# A nanobody against a Clostridioides DUF4116 protein

The target was a DUF4116 domain-containing protein from Clostridioides, possibly just one domain of it. Its site combined a helical patch bearing F21, Y24 and Y47 with a region of strands and loops around C87, F89 and K90.

Target sequence: MKYIKDQTEEMCLESIKQNPFTIYYVNEQLDEICREALRQNKNTIEYIKDKEKYLEEFDIKYLKKQGKVREVIAIKENEEWLFTVGCQFKMTKEKFIYRIHTDNGGFNLSLGINVHRKVYLNFLEQFD

Starting nanobody, numbered sequentially along the chain: QVQLQESGGGSVQAGGSLTLSCAASGYTSNIYAMGWFRQAPGKENEGVAAIKTIGGSTTYADSVKGRFTISRDNAKDTVYLRMNSLKPEDTAIYYCASAEFSFSSSYEADYWGQGTQVTVSS

Predicted complex (target, then binder):
């Protein structure tokens, strides 16, 4: 699949059946190919170019990158919302809140406060 | 089914450098990402750096950006963390960790190494 310049839809679907994250190597991410990857694993949204098209359909919550605000992907697994931000992979809501408020969470905490904390907390309100 | 073995930890003066390595064995074809987490005394485990097996994209904690570099040797299933300009606040146990493509749990990673101590003295 990797480095194939003439990809067919059949080749892409077969590759995705074996490993849905190979969607990254698909040259033209047709709707059926994206949906098959997401059906197998919602975390494949990370490699889908037109993410916003599938968010509502697959119940994925997404905070777009905005200057110093990092992208956040939220996916519900086993009755629990899990948040991925940079190298903080699949955090619980509680852990994400902890990271926002500490100097070790991968956020800029000059003066002891994350200057973009409000944006993340506002996003988190929807996950009661 | 994946085993992770760290090496390269030790003691160094502030401003110094260390390189950690982590070799993966077992069913390594299922590895989605490998990375480093660290835990300082009295603190929660935090992600330091990660690299993805597909696409090779890297991410870093803000506290280490510009000082630490993660890389991967695809042929050997080994990741490295080159740590430069080390500070006393980098003192922690560093854990290699990996995540599989087919996630069955809601944890940060699926497999963990035993950890290696990094101590930075002033």
């Amino acid at each position: 699949m990797k480095y194939i310049k003439d990809q067919t839809e059949e080749m892409c679907l077969e590759s995705i059946k074996q490993n849905p994250f190979t969607i990254y190597y698909v040259n033209e991410q047709l709707d059926e190919i994206c949906r098959e990857a997401l059906r197998q694993n919602k975390n494949t949204i990370e490699y889908i170019k037109d993410k916003e098209k599938y968010l509502e359909e697959f119940d994925i919550k997404y905070l777009k990158k905005q200057g110093k605000v990092r992208e956040v992907i939220a996916i519900k697994e086993n009755e629990e919302w899990l948040f991925t931000v940079g190298c903080q992979f699949k955090m619980t809501k509680e852990k994400f809140i902890y990271r926002i408020h500490t100097d070790n969470g991968g956020f800029n905490l000059s003066l002891g406060i994350n200057v973009h904390r409000k944006v993340y907390l506002n996003f988190l309100e929807q996950f009661d | 089914q994946v085993q992770l073995q760290e090496s390269g930890g030790g003691s160094v003066q502030a401003g110094g450098s260390l390189t950690l390595s982590c070799a993966a064995s077992g069913y390594t074809s299922n590895i989605y990402a490998m990375g480093w987490f660290r835990q300082a005394p009295g603190k929660e485990n935090e992600g330091v750096a990660a690299i993805k097996t597909i696409g090779g994209s890297t991410t870093y904690a803000d506290s280490v950006k510009g000082r630490f570099t993660i890389s991967r040797d695809n042929a050997k299933d080994t990741v490295y963390l080159r740590m430069n300009s080390l500070k006393p606040e980098d003192t922690a146990i560093y854990y290699c960790a990996s995540a599989e493509f087919s996630f069955s749990s809601s944890y940060e990673a699926d497999y963990w190494g035993q950890g290696t101590q990094v101590t930075v003295s002033s």

Every structure and binding outcome described here was computed, not measured. Mutations always refer to the binder, and each variant was compared with the working design, the best one up to that point.

## CDR2, CDR3 and the helical patch

Variant G55Y/F103Q/S104R gave a large predicted affinity gain and became the working design. In CDR2, Y55 packed on target Y24, which glycine had only grazed. In CDR3, Q103 gave up phenylalanine's packing on target F89 and K90, and position 104 still had no steady contact. The pose shifted and the binder's I54 backbone gained a hydrogen bond to target Y25, so no single mutation could be credited.

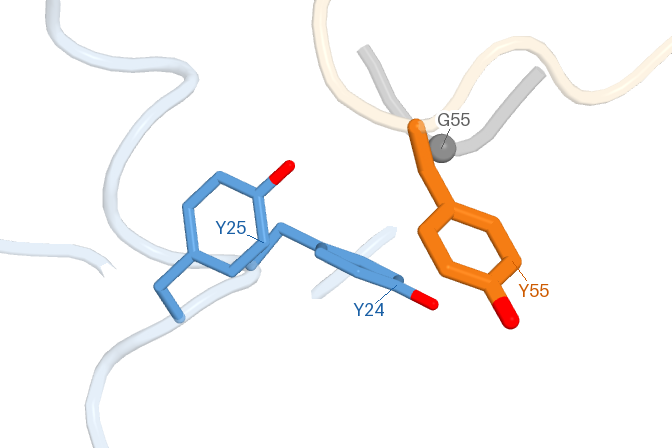
G55Y beside target Y24 and Y25, with the old side chain gray, the new one orange and target residues blue. Each close-up shows one of several predicted models, with close polar atoms joined by dashes; only those that persist from model to model count as bonds in the text.

The Y32H/F101L/Y107K variant was predicted to bind on par with the working design and was set aside. H32, in CDR1, kept the packing on target F21. L101 covered less of the helical patch, and K107 lost tyrosine's contacts with target E80, L82 and T92. New packing elsewhere, including binder Y55 on target Y47, may have compensated.

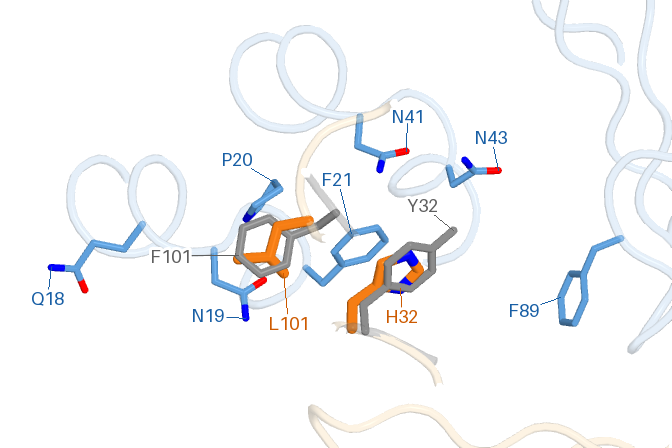
F101L and Y32H near target F21, N41 and N43.

As for E100T/F101I/R104S, the binder ended up with better predicted binding, and all three were kept. I101 still packed on target N19, P20 and F21 and retained the backbone hydrogen bond to N41, losing only Q18. Position 100 remained marginal and position 104 made no steady contact, leaving the gain without a clear explanation.

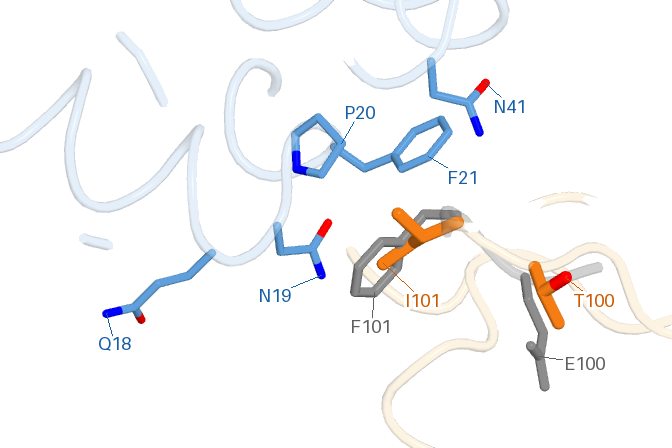
F101I and E100T near target P20, F21 and N41.

Variant A33K/Y55N brought a predicted affinity gain and became the working design. K33 packed on target F89, probably through its long hydrocarbon stem, where alanine had scarcely reached. N55 still packed on target Y24, so that contact needed no ring. Binder F37 also met target F89, and binder Q103 gained a hydrogen bond to target K90.

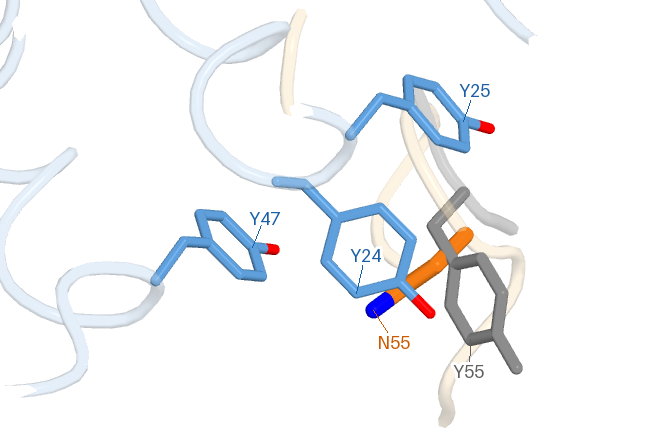
Y55N beside target Y24, Y25 and Y47.

## CDR1 and the surface around target F21 and N43

For Y32F/K33V/E108M, predicted binding was far weaker, and the working design stood. F32 stayed on target F21 but lacked the hydroxyl that had hydrogen-bonded to N43. The shorter V33 hardly reached target F89, and neutral M108 lost both the salt bridge to target K95 and a backbone hydrogen bond to K90.

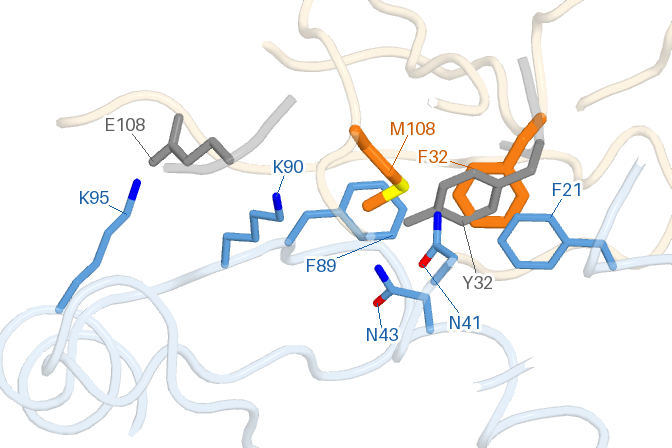
Y32F and E108M with target F21, N43, K90 and K95.

With N55L/I101H, the binder ended up much worse in the predictions. Both new residues kept their predecessors' contacts, but the hydrogen bonds from binder Y32 to target N43 and from binder Q103 to target K90 disappeared. Any harm seemed indirect.

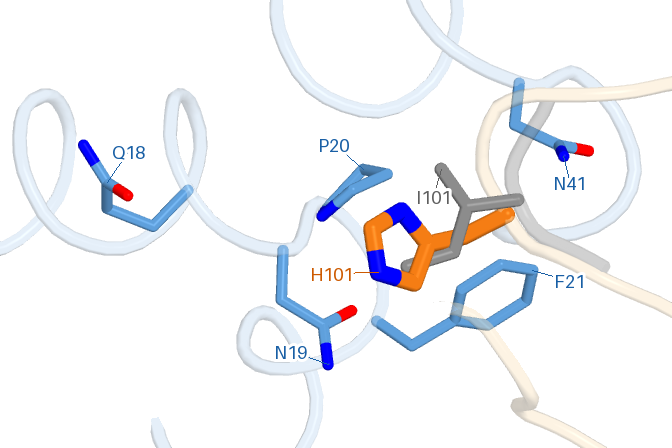
I101H against target N19, P20, F21 and N41.

Variant Y32R/A50S/T100V showed a large predicted affinity loss. R32 left target F21 and N43 for a salt bridge with target E46. S50, in CDR2, gave up alanine's packing on target C87 and F89, while V100 made no steady contact. The pose shifted and binder I54 lost much of its packing, which the new charge pair apparently could not offset.

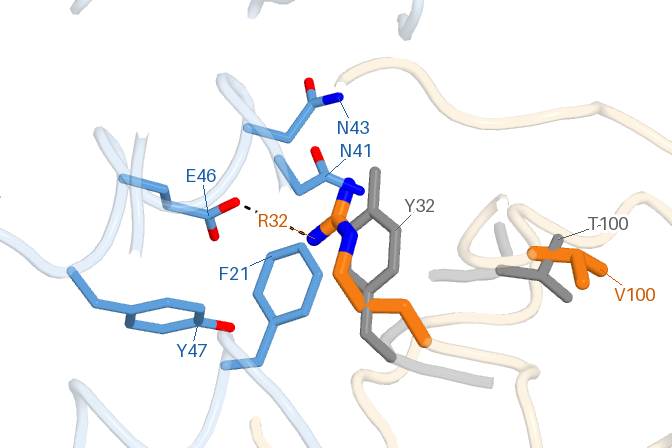
Y32R and T100V with target F21, N41, N43 and E46.

The Y32F/D110E variant was expected to bind far more weakly than the working design. F32 lost target N43, and E110 lost aspartate's faint contact with target K90. Though both mutations were conservative, CDR3 also shed hydrogen bonds to target K90 and E80.

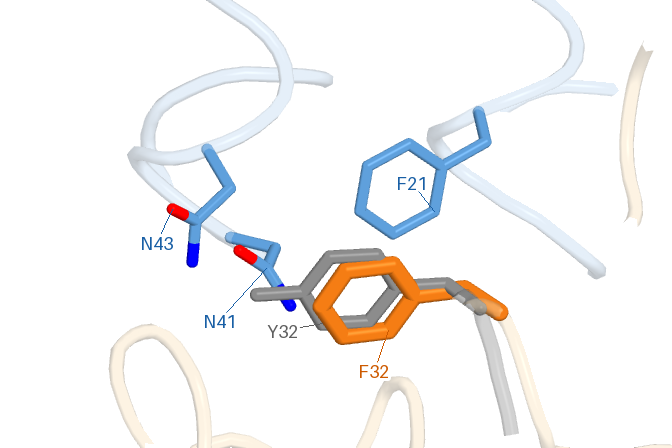
Y32F near target F21, N41 and N43.

As for Y32K/I101L, predicted binding ended up far worse. Both positions had packed on target F21, but the variant could not be placed reliably, so its contacts were unknown. Leucine at 101 had appeared in a tolerated variant, which cast more suspicion on the lysine.

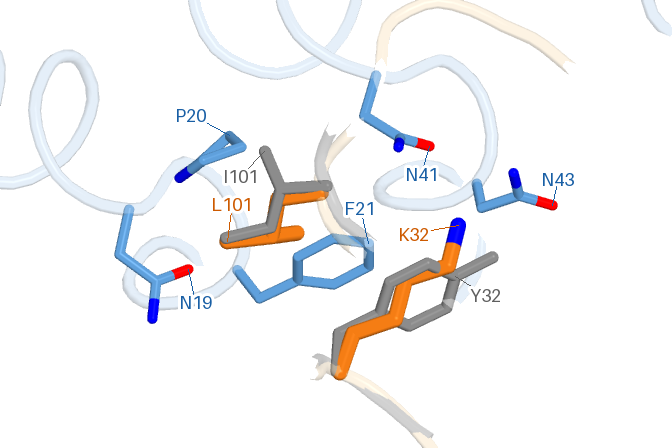
I101L and Y32K laid onto the earlier design's pose, near target P20, F21 and N43.

Variant Y32F/I101Q produced a large predicted affinity loss. F32 packed on target F21 and N43 without the hydrogen bond. Polar Q101 lost isoleucine's packing and the backbone bond to target N41, suggesting a poor match for the nonpolar rings of target P20 and F21.

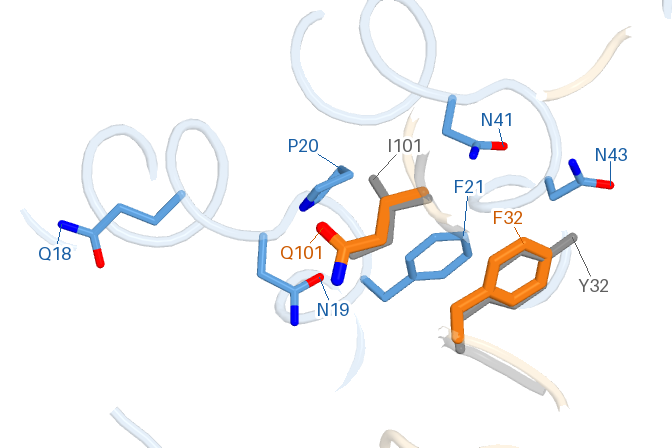
I101Q and Y32F near target P20, F21, N41 and N43.

For Y32F/K33H, modelled binding was weaker than that of the working design. Both new rings packed on target F89, but binder F37 and A50 lost their contact with it, and the hydrogen bond to target N43 was gone. One set of contacts on that ring seemed to have displaced another.

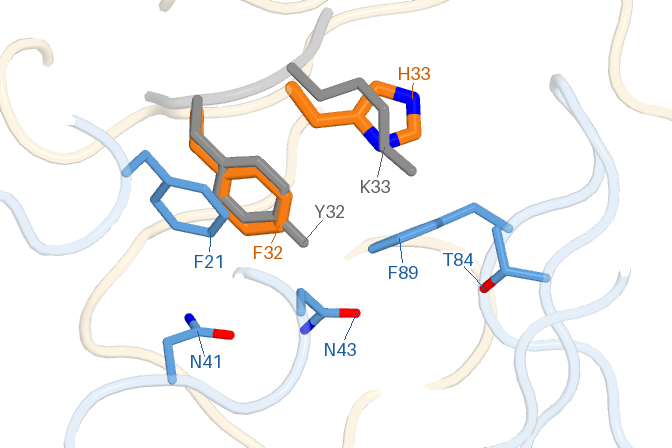
Y32F and K33H with target F21, N43 and F89.

## The strands and loops around target F89 and K90

With Y32H/A50V/Y107P, the binder ended up far worse in predicted binding. H32 lost target N43, while V50 kept the packing on target C87 and F89. P107 forfeited tyrosine's hydrogen bond to target E80 and its packing on E80, L82 and T92. Proline's rigid backbone may also have distorted CDR3, where Q103 and S105 lost their bonds to target K90.

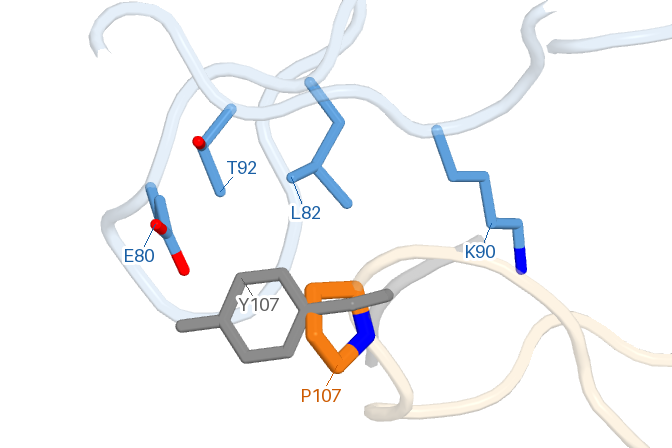
Y107P near target E80, L82, K90 and T92.

Variant A50T/D110T led to a large predicted affinity loss. T50 retained alanine's contacts and T110 added packing on target F89, yet binder Y32 lost target N43, and binder K65 came near the like-charged target R70. A branched residue at 50 may have nudged the binder out of alignment.

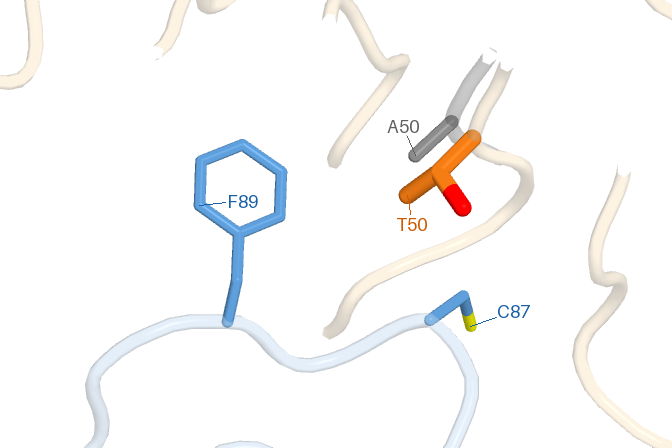
A50T beside target C87 and F89.

The Y32W/S105E/Y107Q variant was computed to bind more weakly. W32 packed on target F21 and N43 but made no hydrogen bond. E105 exchanged a backbone bond to target K90 for a salt bridge with target K42, and Q107 lost tyrosine's contacts along the strands.

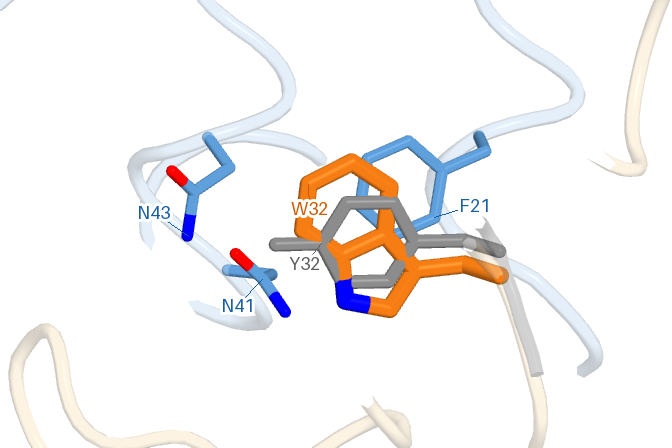
Y32W near target F21, N41 and N43.

As for Y32K/T59Y/E108F, the binder came out far worse in the predictions, with no dependable pose. The replaced residues had made polar contacts with target N43, the C87 backbone, K90 and K95, but what the new ones did could not be read.

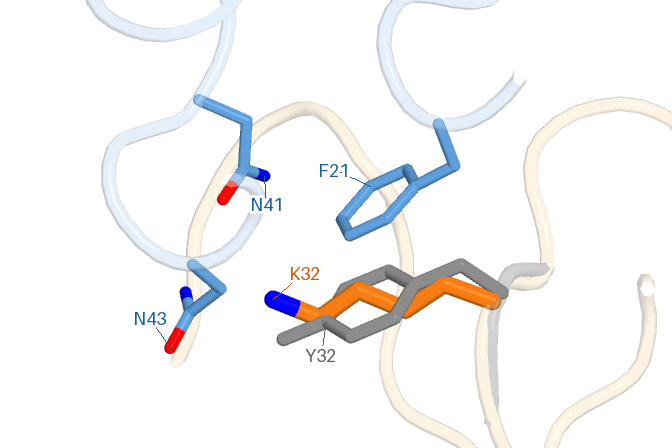
Y32K laid onto the earlier design's pose, near target F21, N41 and N43.

Variant Y32N/A109F registered a large predicted affinity loss. N32 touched target F21 but, though polar, did not bond to N43, perhaps because it was too short. F109 packed on target F89 as alanine had, and its bulk may explain why framework contacts near target K95 and Y98 rearranged.

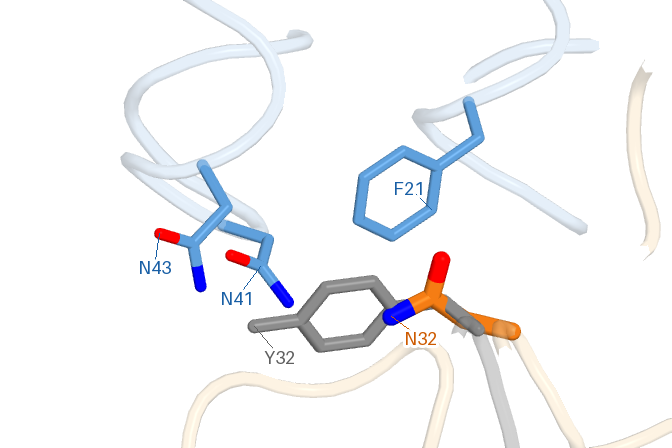
Y32N near target F21, N41 and N43.

For I101T/S106G, predicted binding was weaker than that of the working design. The smaller T101 kept target P20, F21 and the bond to N41 but lost N19. G106 gained a backbone hydrogen bond to target K90 while binder Q103 and S105 lost theirs, possibly because glycine loosened the loop.

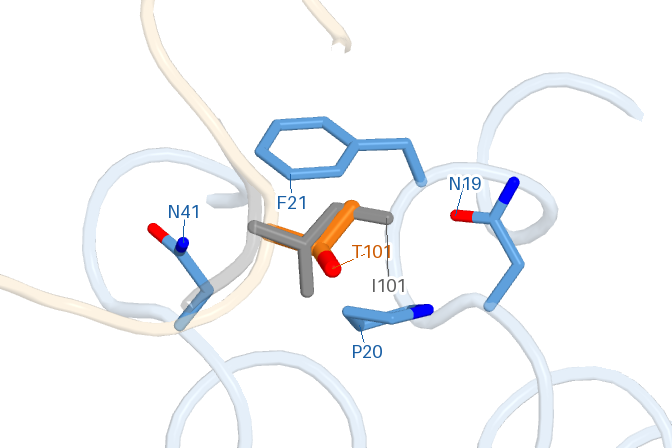
I101T against target N19, P20, F21 and N41.

With T59V/A99R/E108D, the binder ended up with worse predicted binding. V59 lacked the hydroxyl for bonding to the target's C87 backbone. R99 reached target T84 and F89 but put positive charge beside target K90. The shorter D108 traded the salt bridge with target K95 for hydrogen bonds to N41 and N43, and binder I101 lost its bond to target N41.

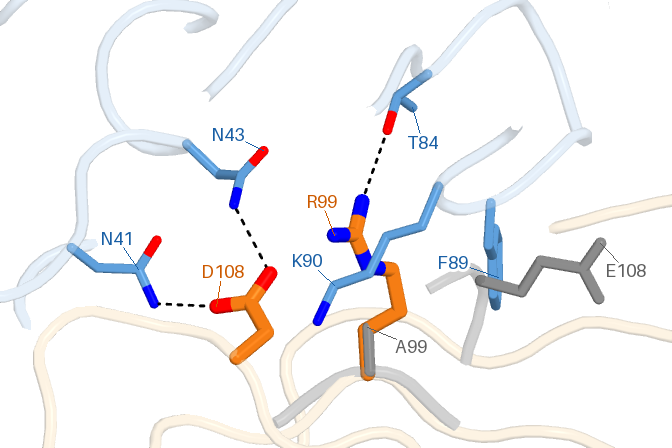
E108D and A99R with target N41, N43, T84, F89 and K90, the old binder laid onto the new pose.

## The whole interface

The best design overall carried A33K, G55N, E100T, F101I and F103Q, with position 104 back at serine. It had a confidently modelled interface and was predicted to bind far better than the start.

Final sequence: QVQLQESGGGSVQAGGSLTLSCAASGYTSNIYKMGWFRQAPGKENEGVAAIKTINGSTTYADSVKGRFTISRDNAKDTVYLRMNSLKPEDTAIYYCASATISQSSSYEADYWGQGTQVTVSS

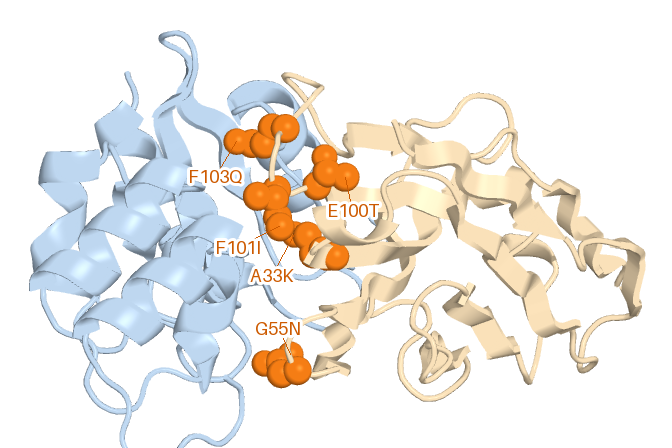
The final complex, with the target pale blue, the binder pale orange and side chains that differ from the start as orange spheres.

Because mutations came in groups, the preferences at single positions remained inferences. On the helical patch, the predictions favored tyrosine at binder position 32, with a ring for target F21 and a hydroxyl for N43. They also favored nonpolar isoleucines at 54 and 101 around target F21, and K52 paired with target E46.

Around target F89, they favored a long side chain at binder position 33 and small alanines at 50 and 109, with T59 bonding to the target's C87 backbone. In CDR3, they favored Q103 and the S105 backbone holding target K90, Y107 lying on target E80, L82 and T92, and glutamate at 108 reaching target K95.

The predictions argued against replacing Y32 in this final setting, polar residues at 101, larger residues at 50 or 109, and added positive charge beside target K90. New salt bridges did not rescue variants that had disturbed the existing packing and hydrogen bonds.